Mutations in a nanobody designed against nuclear transport factor 2

The target is nuclear transport factor 2 from Oligohymenophorea: MNPAQTIAQQFLQQYYQTLMTNKMGLIQFYTDASHMTYGGQQHDGLKQINEKLESLAFQKIVYKIDDMDVQPGALENSLFIFVTGQLQMDDAETYKFSQSFQILPNGQGGLYVHNDIFRLVY

The starting nanobody, numbered sequentially along its chain, is: QLQLVESGGGLVQAGGSLRLSCTASGSAYGMGWFRQGPGKEREFVASIFVESGSTYYADSVKGRFTISRDNAKNTLYLQMNSLKSEDTAVYYCAAFDTAVNNEKNTHWGKGTRVTVSS

Folding the sequences together gives this model.
């Protein structure tokens, strides 16, 4: 497995595990420079992203990743990640989703989510 | 608790070289080197993600410093070449629990002193 795919797999594992066990802990993956589009609506910076995460009204969520695609970005050490999968909130129906990330170096030896685009797929 | 033990610091003349080592008692997702010069804040130097081998460097050290890791010995290295007086600092080994490092998921060694003389 190439280095970019390894990083993406570890990132996705950490991201979705956090979503399933501590939703509000997801904020650690973002900075004030981050952009989140959720179902077509824009949330920019930590305050708006935190408010969006808070608005998601579920007690339990289960994720299954079906496919993952990874590309190096145009910026040094950046990655684009595209995910398709399935999710179920509480006891509701299982929905398909897609999610895209651009991941950048954070200047402290790690990474952060610069762009996040999430959509349910009906 | 993850334990990190640095070694290899010392006094060296400008233009010289040193190799720092850091042995870890357990596994981490990433490891790195930070440094704190006299009267300065601790700053990032270099990091490596253990499984991918991907490396990251501060602009001030690119081309002069090389980070590497011996996975079998669980040991992190920093090869420092073309040393300058501004490289004088205490160098800290760090280990990260996640790809998204922060103060809560970072473990620190006690540091090893590097002094670069004219």
């Amino acid at each position: 497995m190439n280095p970019a795919q390894t990083i993406a797999q570890q990132f996705l594992q950490q991201y979705y595990q956090t979503l399933m066990t501590n939703k509000m802990g997801l904020i650690q993956f973002y900075t004030d420079a981050s952009h989140m589009t959720y179902g077509g609506q824009q949330h920019d910076g930590l305050k708006q992203i935190n408010e969006k995460l808070e608005s998601l009204a579920f007690q339990k969520i289960v994720y299954k990743i079906d496919d993952m695609d990874v590309q190096p970005g145009a910026l040094e050490n950046s990655l684009f990640i595209f995910v398709t999968g399935q999710l179920q909130m509480d006891d509701a129906e299982t929905y398909k989703f897609s999610q895209s990330f651009q991941i950048l170096p954070n200047g402290q030896g790690g990474l952060y989510v610069h762009n996040d685009i999430f959509r349910l797929v009906y | 608790q993850l334990q990190l033990v640095e070694s290899g610091g010392g006094l060296v003349q400008a233009g010289g070289s040193l190799r720092l080592s850091c042995t870890a008692s357990g596994s981490a997702y990433g490891m790195g080197w930070f440094r704190q010069g006299p009267g300065k804040e601790r700053e990032f130097v270099a990091s490596i993600f253990v499984e991918s081998g991907s490396t990251y460097y501060a602009d001030s050290v690119k081309g002069r410093f090389t980070i590497s890791r011996d996975n079998a010995k669980n040991t992190l290295y920093l090869q420092m070449n073309s040393l300058k007086s501004e490289d004088t600092a205490v160098y800290y080994c760090a280990a990260f629990d996640t790809a998204v490092n922060n103060e809560k998921n970072t473990h620190w060694g006690k540091g090893t002193r590097v002094t670069v003389s004219s």

All structures and binding effects here are computed rather than measured, and they may be mistaken.

(1) The first candidate carries T98G and N105S in the binder's third complementarity-determining region (CDR3). Thr98 rests against target Gln14, and Asn105 grazes target Gln28. Under these mutations, the interface is predicted to become much weaker. No reliable bound structure emerges, so new contacts cannot be assigned. Glycine may loosen the loop, but neither mutation is tested alone.

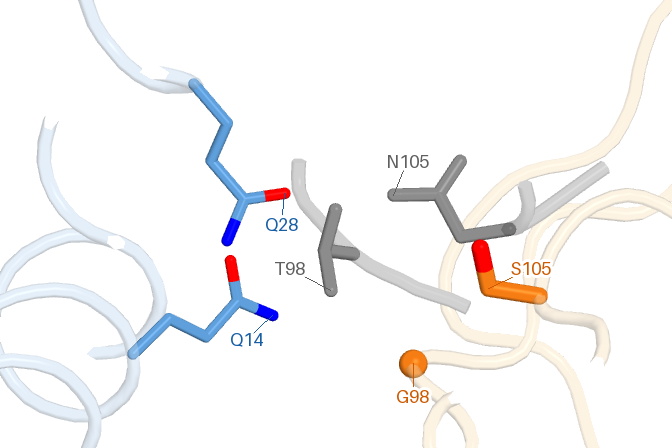
T98G and N105S, overlaid on the starting pose near target Gln14 and Gln28, with old side chains gray, new ones orange and target residues blue. Throughout, dashed lines are the polar contacts of just the one model drawn; the discussion ignores those that don't recur across predictions.

(2) Y56F alters the edge of CDR2, and A99I alters CDR3. Tyr56 lies against target Asn77, Pro105 and Leu111, while the Ala99 backbone hydrogen-bonds to target Gln14 and Leu111. With both mutations, the binder is expected to bind more tightly, and this candidate becomes the parent sequence. Ile99 keeps the backbone bonds and adds packing against target Phe11, Phe29 and Leu111. Phe56 retains target Asn77 and Leu111, and binder Tyr29 gains a hydrogen bond to target Gln10. Added hydrophobic burial is a plausible cause, although the credit cannot be divided.

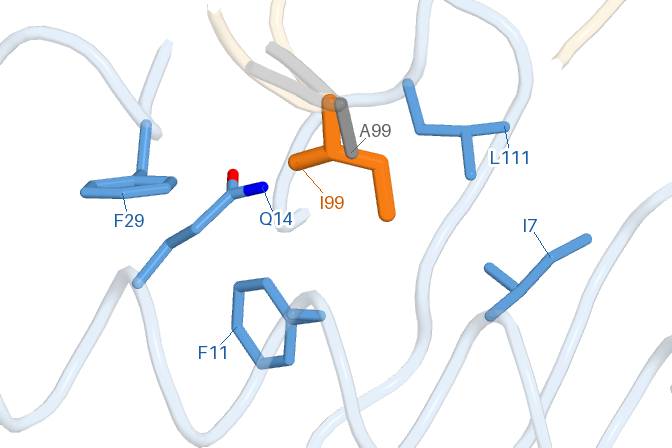
A99I among target Ile7, Phe11, Gln14, Phe29 and Leu111.

(3) F49D and F56V replace two rings in the CDR2 region. Phe49 contacts target Ile7, Gly110 and Leu111, and Phe56 contacts target Asn77 and Leu111. As long as this pair is included, the binder is predicted to fall far short of the parent sequence. Asp49 only brushes target Ile7 and Gln10, Val56 hardly reaches target Asn77, and binder Tyr29 loses its hydrogen bond. Uncovering a nonpolar surface and placing a charge beside it probably explain the decline.

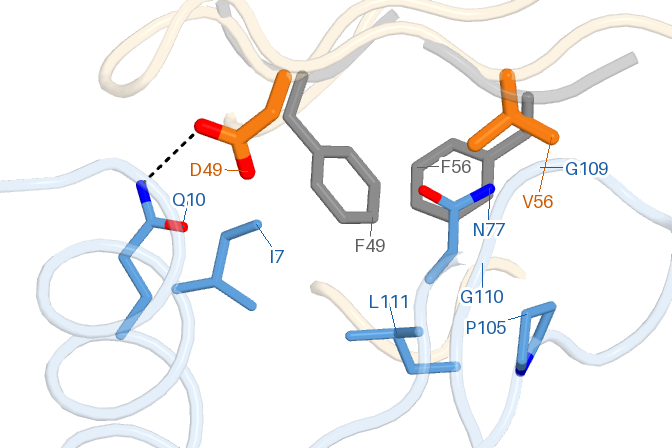
F49D and F56V near target Ile7, Gln10, Asn77 and Leu111.

(4) N101A and N102P remove neighboring amides from CDR3. Asn101 sits against target Gln108 and hydrogen-bonds to its backbone, while Asn102 makes marginal contact with target Gln28. The computed effect is favorable for binding, and both mutations enter the parent sequence. Ala101 skims target Gln108, Gly109 and Gly110, and Pro102 has no persistent partner. The contacts do not explain the gain, though proline might stiffen the loop in a useful shape.

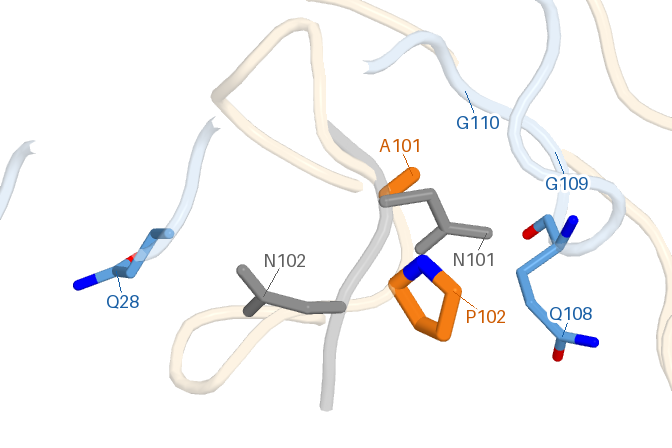
N101A and N102P near target Gln28, Gln108, Gly109 and Gly110.

(5) F56V now appears alone. In the current parent sequence, Phe56 covers target Asn77, Pro105 and Leu111. Following this mutation, the binder is predicted to bind much more weakly. Val56 keeps only the Asn77 contact, and binder Phe49 loses its packing against target Ile7. Valine is hydrophobic but seems too short to span this patch, and the ring may also help to seat Phe49.

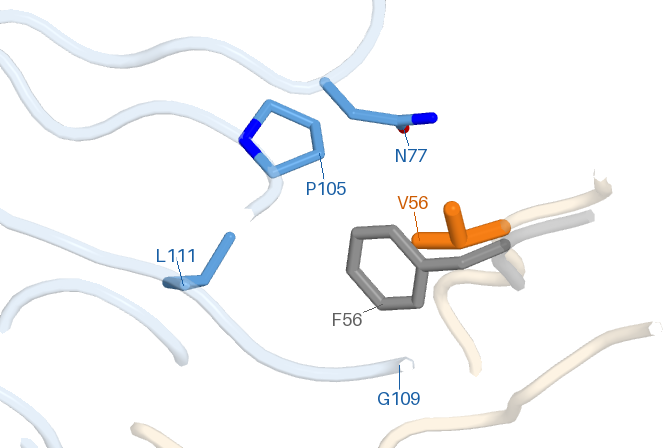
F56V beside target Asn77, Pro105, Gly109 and Leu111.

(6) E51T and S52W change CDR2 where it faces the target's N-terminal helix. Glu51 touches target Thr6 and hydrogen-bonds to Gln10, and Ser52 nestles against target Pro3, Thr6 and Ile7. Under these mutations, the modelled interface becomes much weaker. The candidate cannot be placed with confidence. Tryptophan may be too bulky for the serine's site, and threonine too short to replace the glutamate's bond.

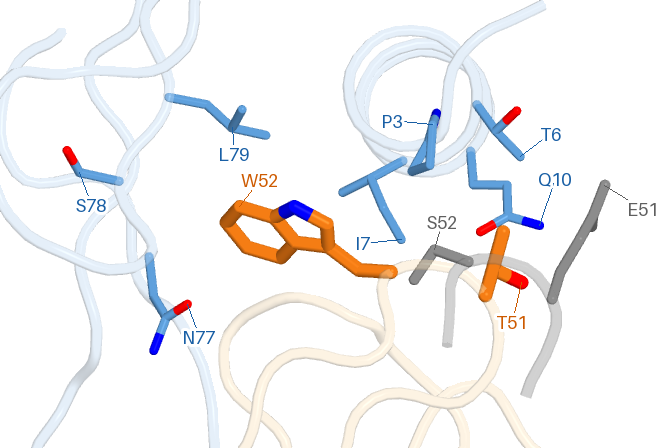
E51T and S52W near target Pro3, Thr6, Ile7, Gln10 and Asn77.

(7) S52Y changes only the serine that sits against target Pro3, Thr6 and Ile7. With this mutation, the binder is expected to bind far less tightly. Tyr52 lies on target Thr6 and Gln10 instead, while binder Phe49 loses its packing with target Gly110 and binder Glu51 with target Thr6. The ring apparently does not fit where serine does and disturbs its neighbors.

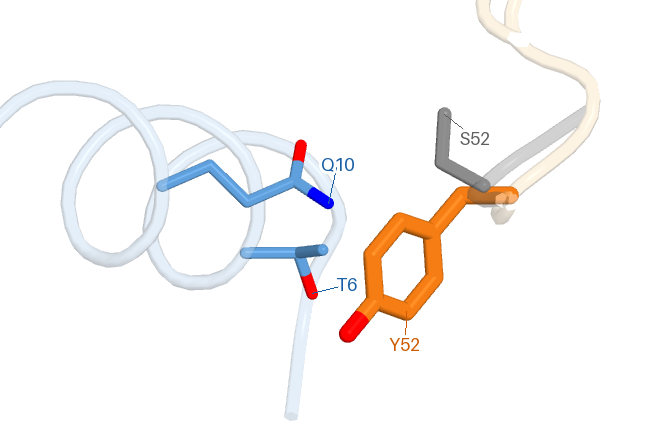
S52Y beside target Thr6 and Gln10, with the parent binder overlaid on the candidate's pose.

(8) Y29T in CDR1 accompanies F49S. Binder Tyr29 both packs against and hydrogen-bonds to target Gln10, and Phe49 bridges target Ile7, Gly110 and Leu111. As long as both mutations are present, the binder is predicted to underperform the parent sequence by a wide margin. No dependable binding pose is found. Two small polar side chains probably cannot cover the surface that the rings occupy.

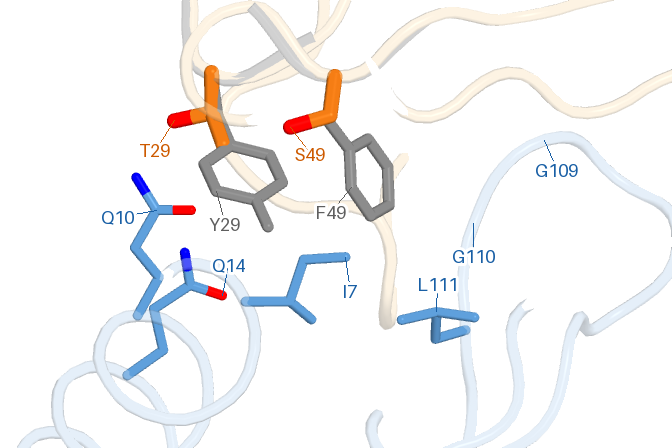
Y29T and F49S, overlaid on the parent pose near target Ile7, Gln10, Gly110 and Leu111.

(9) Y29F removes only the hydroxyl from binder Tyr29, which leans on target Gln10 and hydrogen-bonds to it. The predicted effect is favorable for binding, and the mutation is carried forward. Binder Phe29 keeps the packing without the bond, and binder Glu51 now packs against Gln10 too. The tyrosine's bond thus appears dispensable, perhaps because it does not repay the cost of stripping water from the hydroxyl.

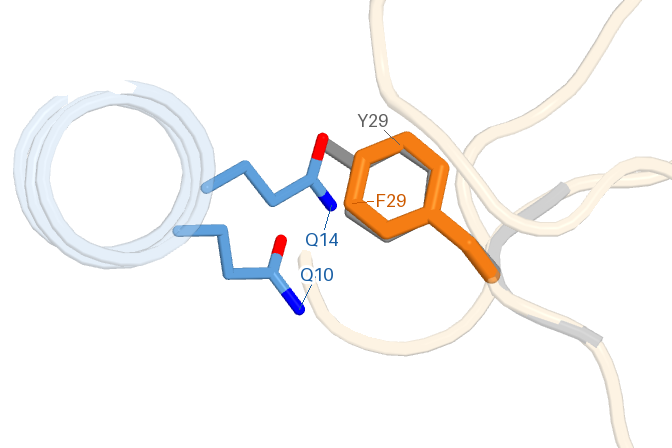
Y29F beside target Gln10 and Gln14.

(10) F96T and A101T place two threonines in CDR3. Phe96 only just reaches target Gly109, and Ala101 lightly touches target Gln108, Gly109 and Gly110. Following these mutations, computed binding is much weaker. Thr96 makes no lasting contact, Thr101 grazes target Gln28, and the backbone of binder Thr55 gains a hydrogen bond to target Asn77. These small changes do not account for so large a decline, which may instead reflect an altered loop shape.

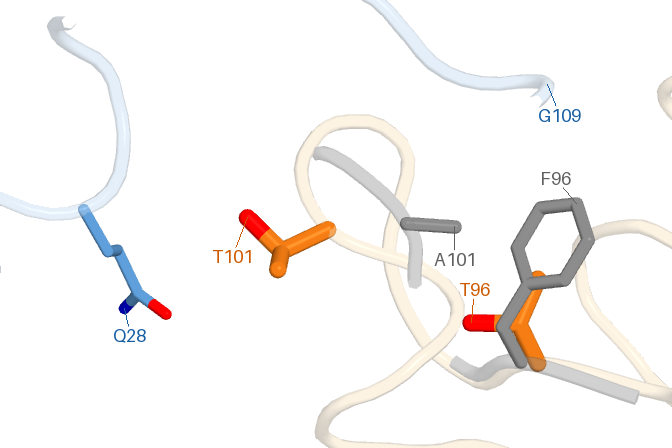
F96T and A101T near target Gln28 and Gly109.

(11) F56R substitutes a long, charged side chain for the ring lying on target Asn77, Pro105 and Leu111. Under this mutation, the interface is predicted to become weaker. Arg56 holds only Asn77, although binder Ser54 picks up contact with target Ile7. Like valine, arginine gives up Pro105 and Leu111, which suggests that this patch needs a broad nonpolar face as well as reach.

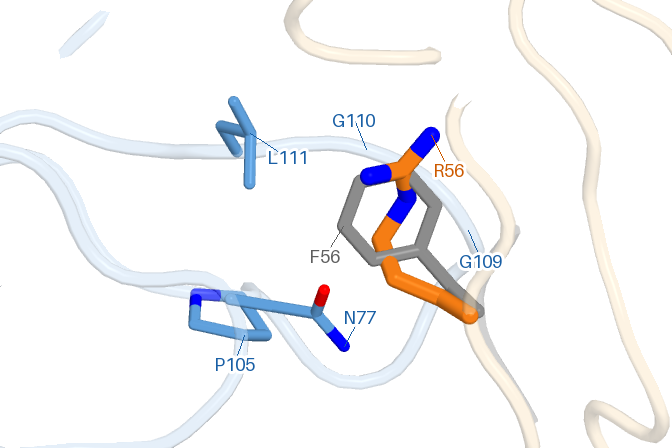
F56R beside target Asn77, Pro105 and Leu111.

(12) F49I and V100L are both hydrophobic exchanges. Phe49 contacts target Ile7, Gly110 and Leu111, and Val100 in CDR3 contacts target Gln28 and Phe29. With this pair, the binder is expected to hold the target much less tightly. Its placement is too uncertain to give contacts. Hydrophobicity alone seems insufficient, and shape probably matters at one or both positions.

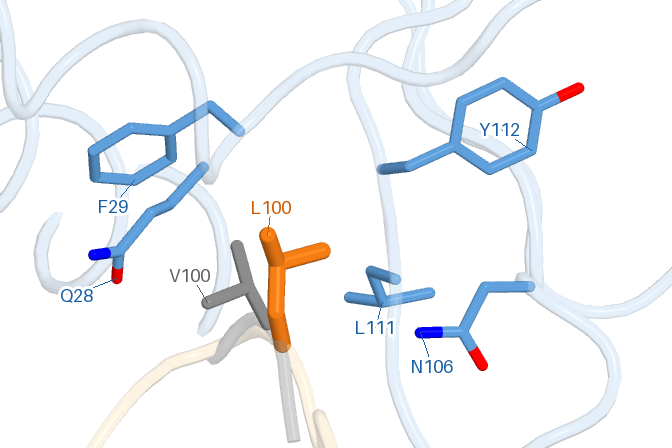
V100L near target Gln28, Phe29, Asn106, Leu111 and Tyr112.

(13) I99F enlarges Ile99, which packs against target Phe11, Gln14 and Leu111 and bonds to the latter two through its backbone. As long as this mutation is included, the binder is predicted to trail far behind the parent sequence. Phe99 keeps all these interactions and adds target Ile7 and Gln10, so lost contacts are not the explanation. The ring may overfill a site that isoleucine occupies comfortably.

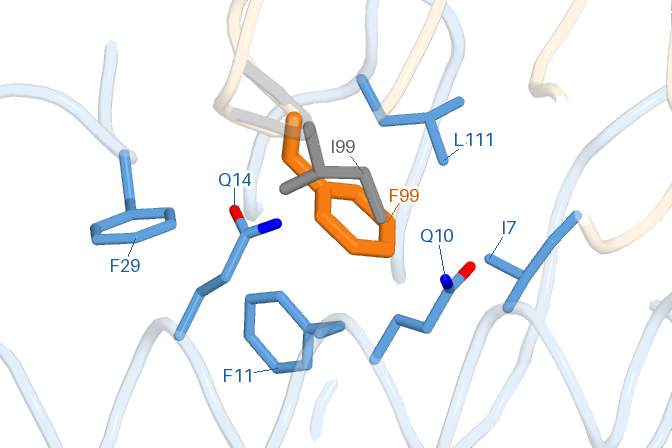
I99F among target Ile7, Gln10, Phe11, Gln14 and Leu111.

(14) F29Y restores the CDR1 tyrosine alongside T98G. Binder Phe29 rests on target Gln10, and Thr98 now only brushes target Gln14. The computed effect is strongly unfavorable for binding. Tyr29 makes faint contact with target Gln10 and Gln14, as Gly98 does with Gln14. Binder Ile99 trades its packing against target Gln14 and Leu111 for Gln10. The adjacent glycine may let Ile99 slip, though candidate 9 suggests that the tyrosine also carries a cost.

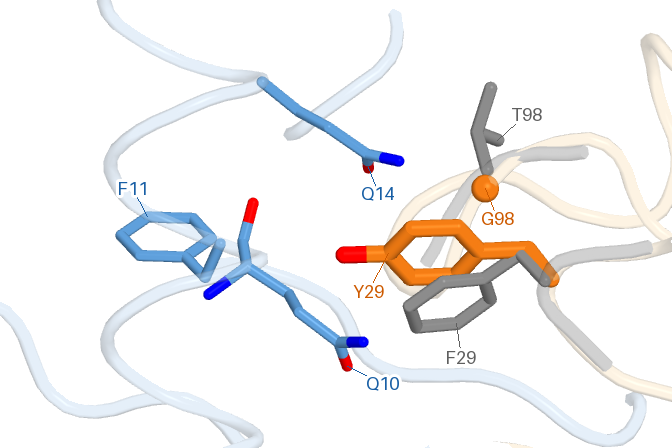
F29Y and T98G near target Gln10, Phe11 and Gln14.

(15) S52M and F56H change the serine against target Pro3, Thr6 and Ile7 and the ring against target Asn77, Pro105 and Leu111. Following these mutations, the binder is predicted to bind far more weakly. Met52 meets target Thr6, Ile7 and Gln10, and His56 retains only Asn77. Binder Phe49 loses its packing with Ile7, and binder Glu51 loses its Thr6 contact and Gln10 bond. Methionine probably crowds its neighbors, while histidine may be too small and polar for its patch.

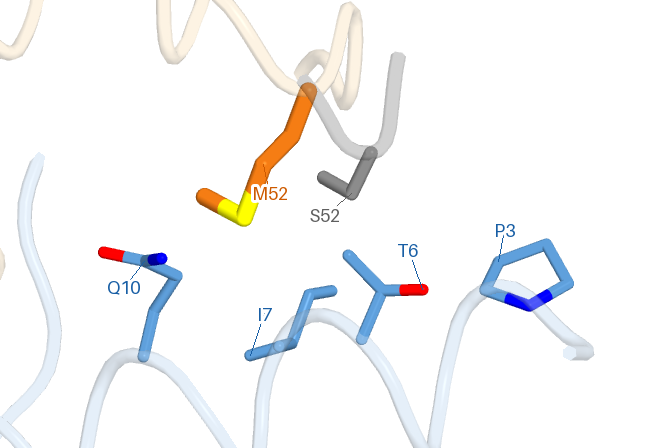
S52M beside target Pro3, Thr6, Ile7 and Gln10.

(16) F49N is paired with T98G. Phe49 spans target Ile7, Gly110 and Leu111, and Thr98 skims target Gln14. Under this pair, the modelled interface weakens greatly. Asn49 exchanges the ring's packing for a hydrogen bond to target Gln10, Gly98 still skims Gln14, and binder Ile99 gains contact with target Ile7. Binder Ser47, Glu51 and Ser52 lose packing against target Gly109, Gln10 and Ile7, respectively. A polar bond seems a poor substitute for the ring, although glycine may contribute to the decline.

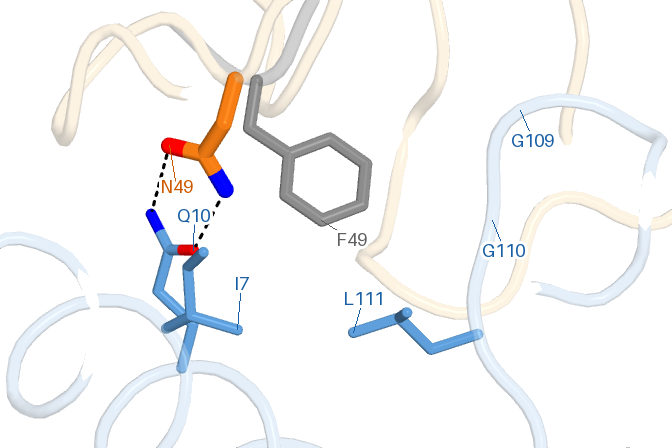
F49N near target Ile7, Gln10, Gly110 and Leu111.

(17) F49Y and E51L both lie in CDR2. Phe49 touches target Ile7, Gly110 and Leu111, while Glu51 lies against target Thr6 and Gln10 and hydrogen-bonds to the latter. With these mutations, the binder is expected to bind much less tightly. Tyr49 keeps Ile7 and Leu111 and bonds to the Leu111 backbone, but gives up Gly110. Leu51 preserves the packing without the bond. Binder Thr55 gains a backbone bond to target Asn77, and binder Phe44 loses target Gly107. The hydroxyl may shift the fit against the target loop, or the missing glutamate bond may be responsible.

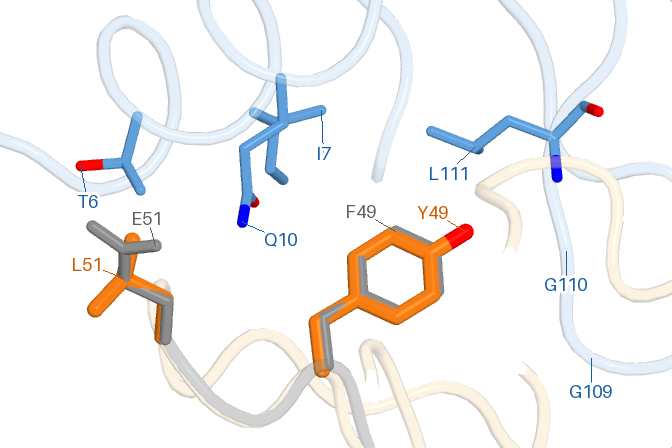
F49Y and E51L near target Thr6, Ile7, Gln10, Gly110 and Leu111.

(18) F56V is combined with I99Y. Phe56 covers target Asn77, Pro105 and Leu111, and Ile99 fits against target Phe11, Gln14 and Leu111. As long as both are included, the binder is predicted to fall far below the parent sequence. Val56 scarcely reaches Asn77. Tyr99 keeps the backbone bonds, contacts target Ile7, Gln10, Phe11 and Leu111, and adds a hydrogen bond to Gln10. F56V alone is costly in candidate 5, so the tyrosine's own effect is unclear, but its extra contacts do not compensate.

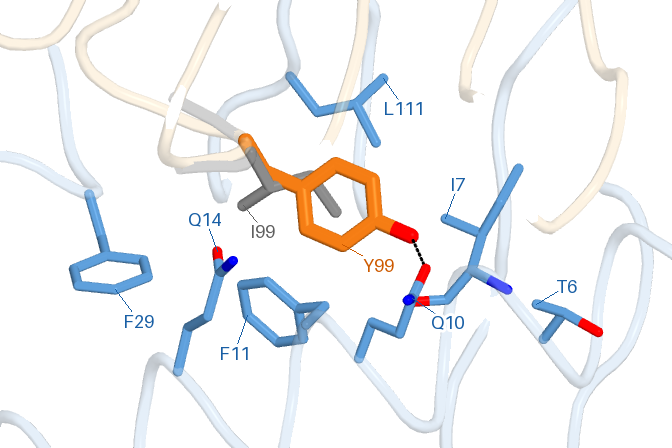
I99Y among target Ile7, Gln10, Phe11, Gln14 and Leu111.

Candidate 9 ranks highest overall, carrying Y29F, Y56F, A99I, N101A and N102P. Its interface is modelled with confidence, and its predicted binding is far better than that of the starting nanobody.

Its sequence is: QLQLVESGGGLVQAGGSLRLSCTASGSAFGMGWFRQGPGKEREFVASIFVESGSTFYADSVKGRFTISRDNAKNTLYLQMNSLKSEDTAVYYCAAFDTIVAPEKNTHWGKGTRVTVSS

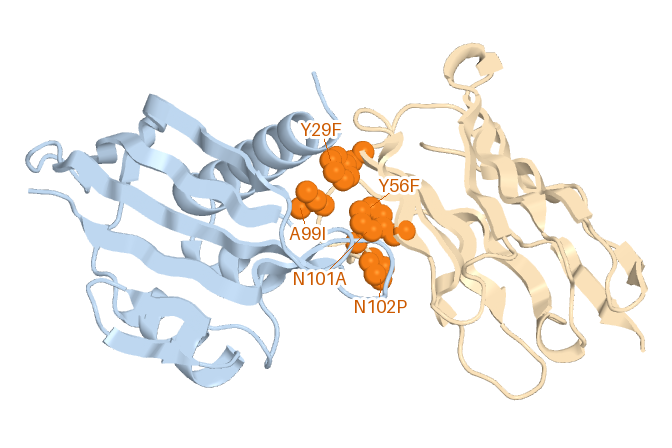
The whole final complex, with the target pale blue, the binder pale orange and the side chains that differ from the start shown as orange spheres.

The predictions favor closely fitted nonpolar side chains over the target surface formed by Ile7, Phe11, Pro105 and Leu111. On the binder, this means phenylalanine at 49 and 56 and isoleucine at 99, whose backbone bonds to target Gln14 and Leu111. Along the target's N-terminal helix, they favor a small serine at binder position 52 and phenylalanine over tyrosine at 29, with Glu51 bonded to target Gln10. Binder Val100 adds packing against target Gln28 and Phe29, and the adjacent Ala101 and Pro102 are favored as a pair despite making little contact. Three unvaried binder residues complete the interface: Phe44 lies on target Gly107 to Gly109, Ser47 bonds to the target Gly109 backbone, and Lys62 forms a salt bridge with target Glu76.

Single mutations in the binder argue against valine or arginine at 56, tyrosine at 52 and phenylalanine at 99. Replacing Phe49 or Glu51, placing glycine at 98, or placing threonines at 96 and 101 is also disfavored, although that evidence comes only from paired mutations. Additional contacts or hydrogen bonds do not by themselves improve predicted binding, which appears to depend more on side chains of suitable size and shape.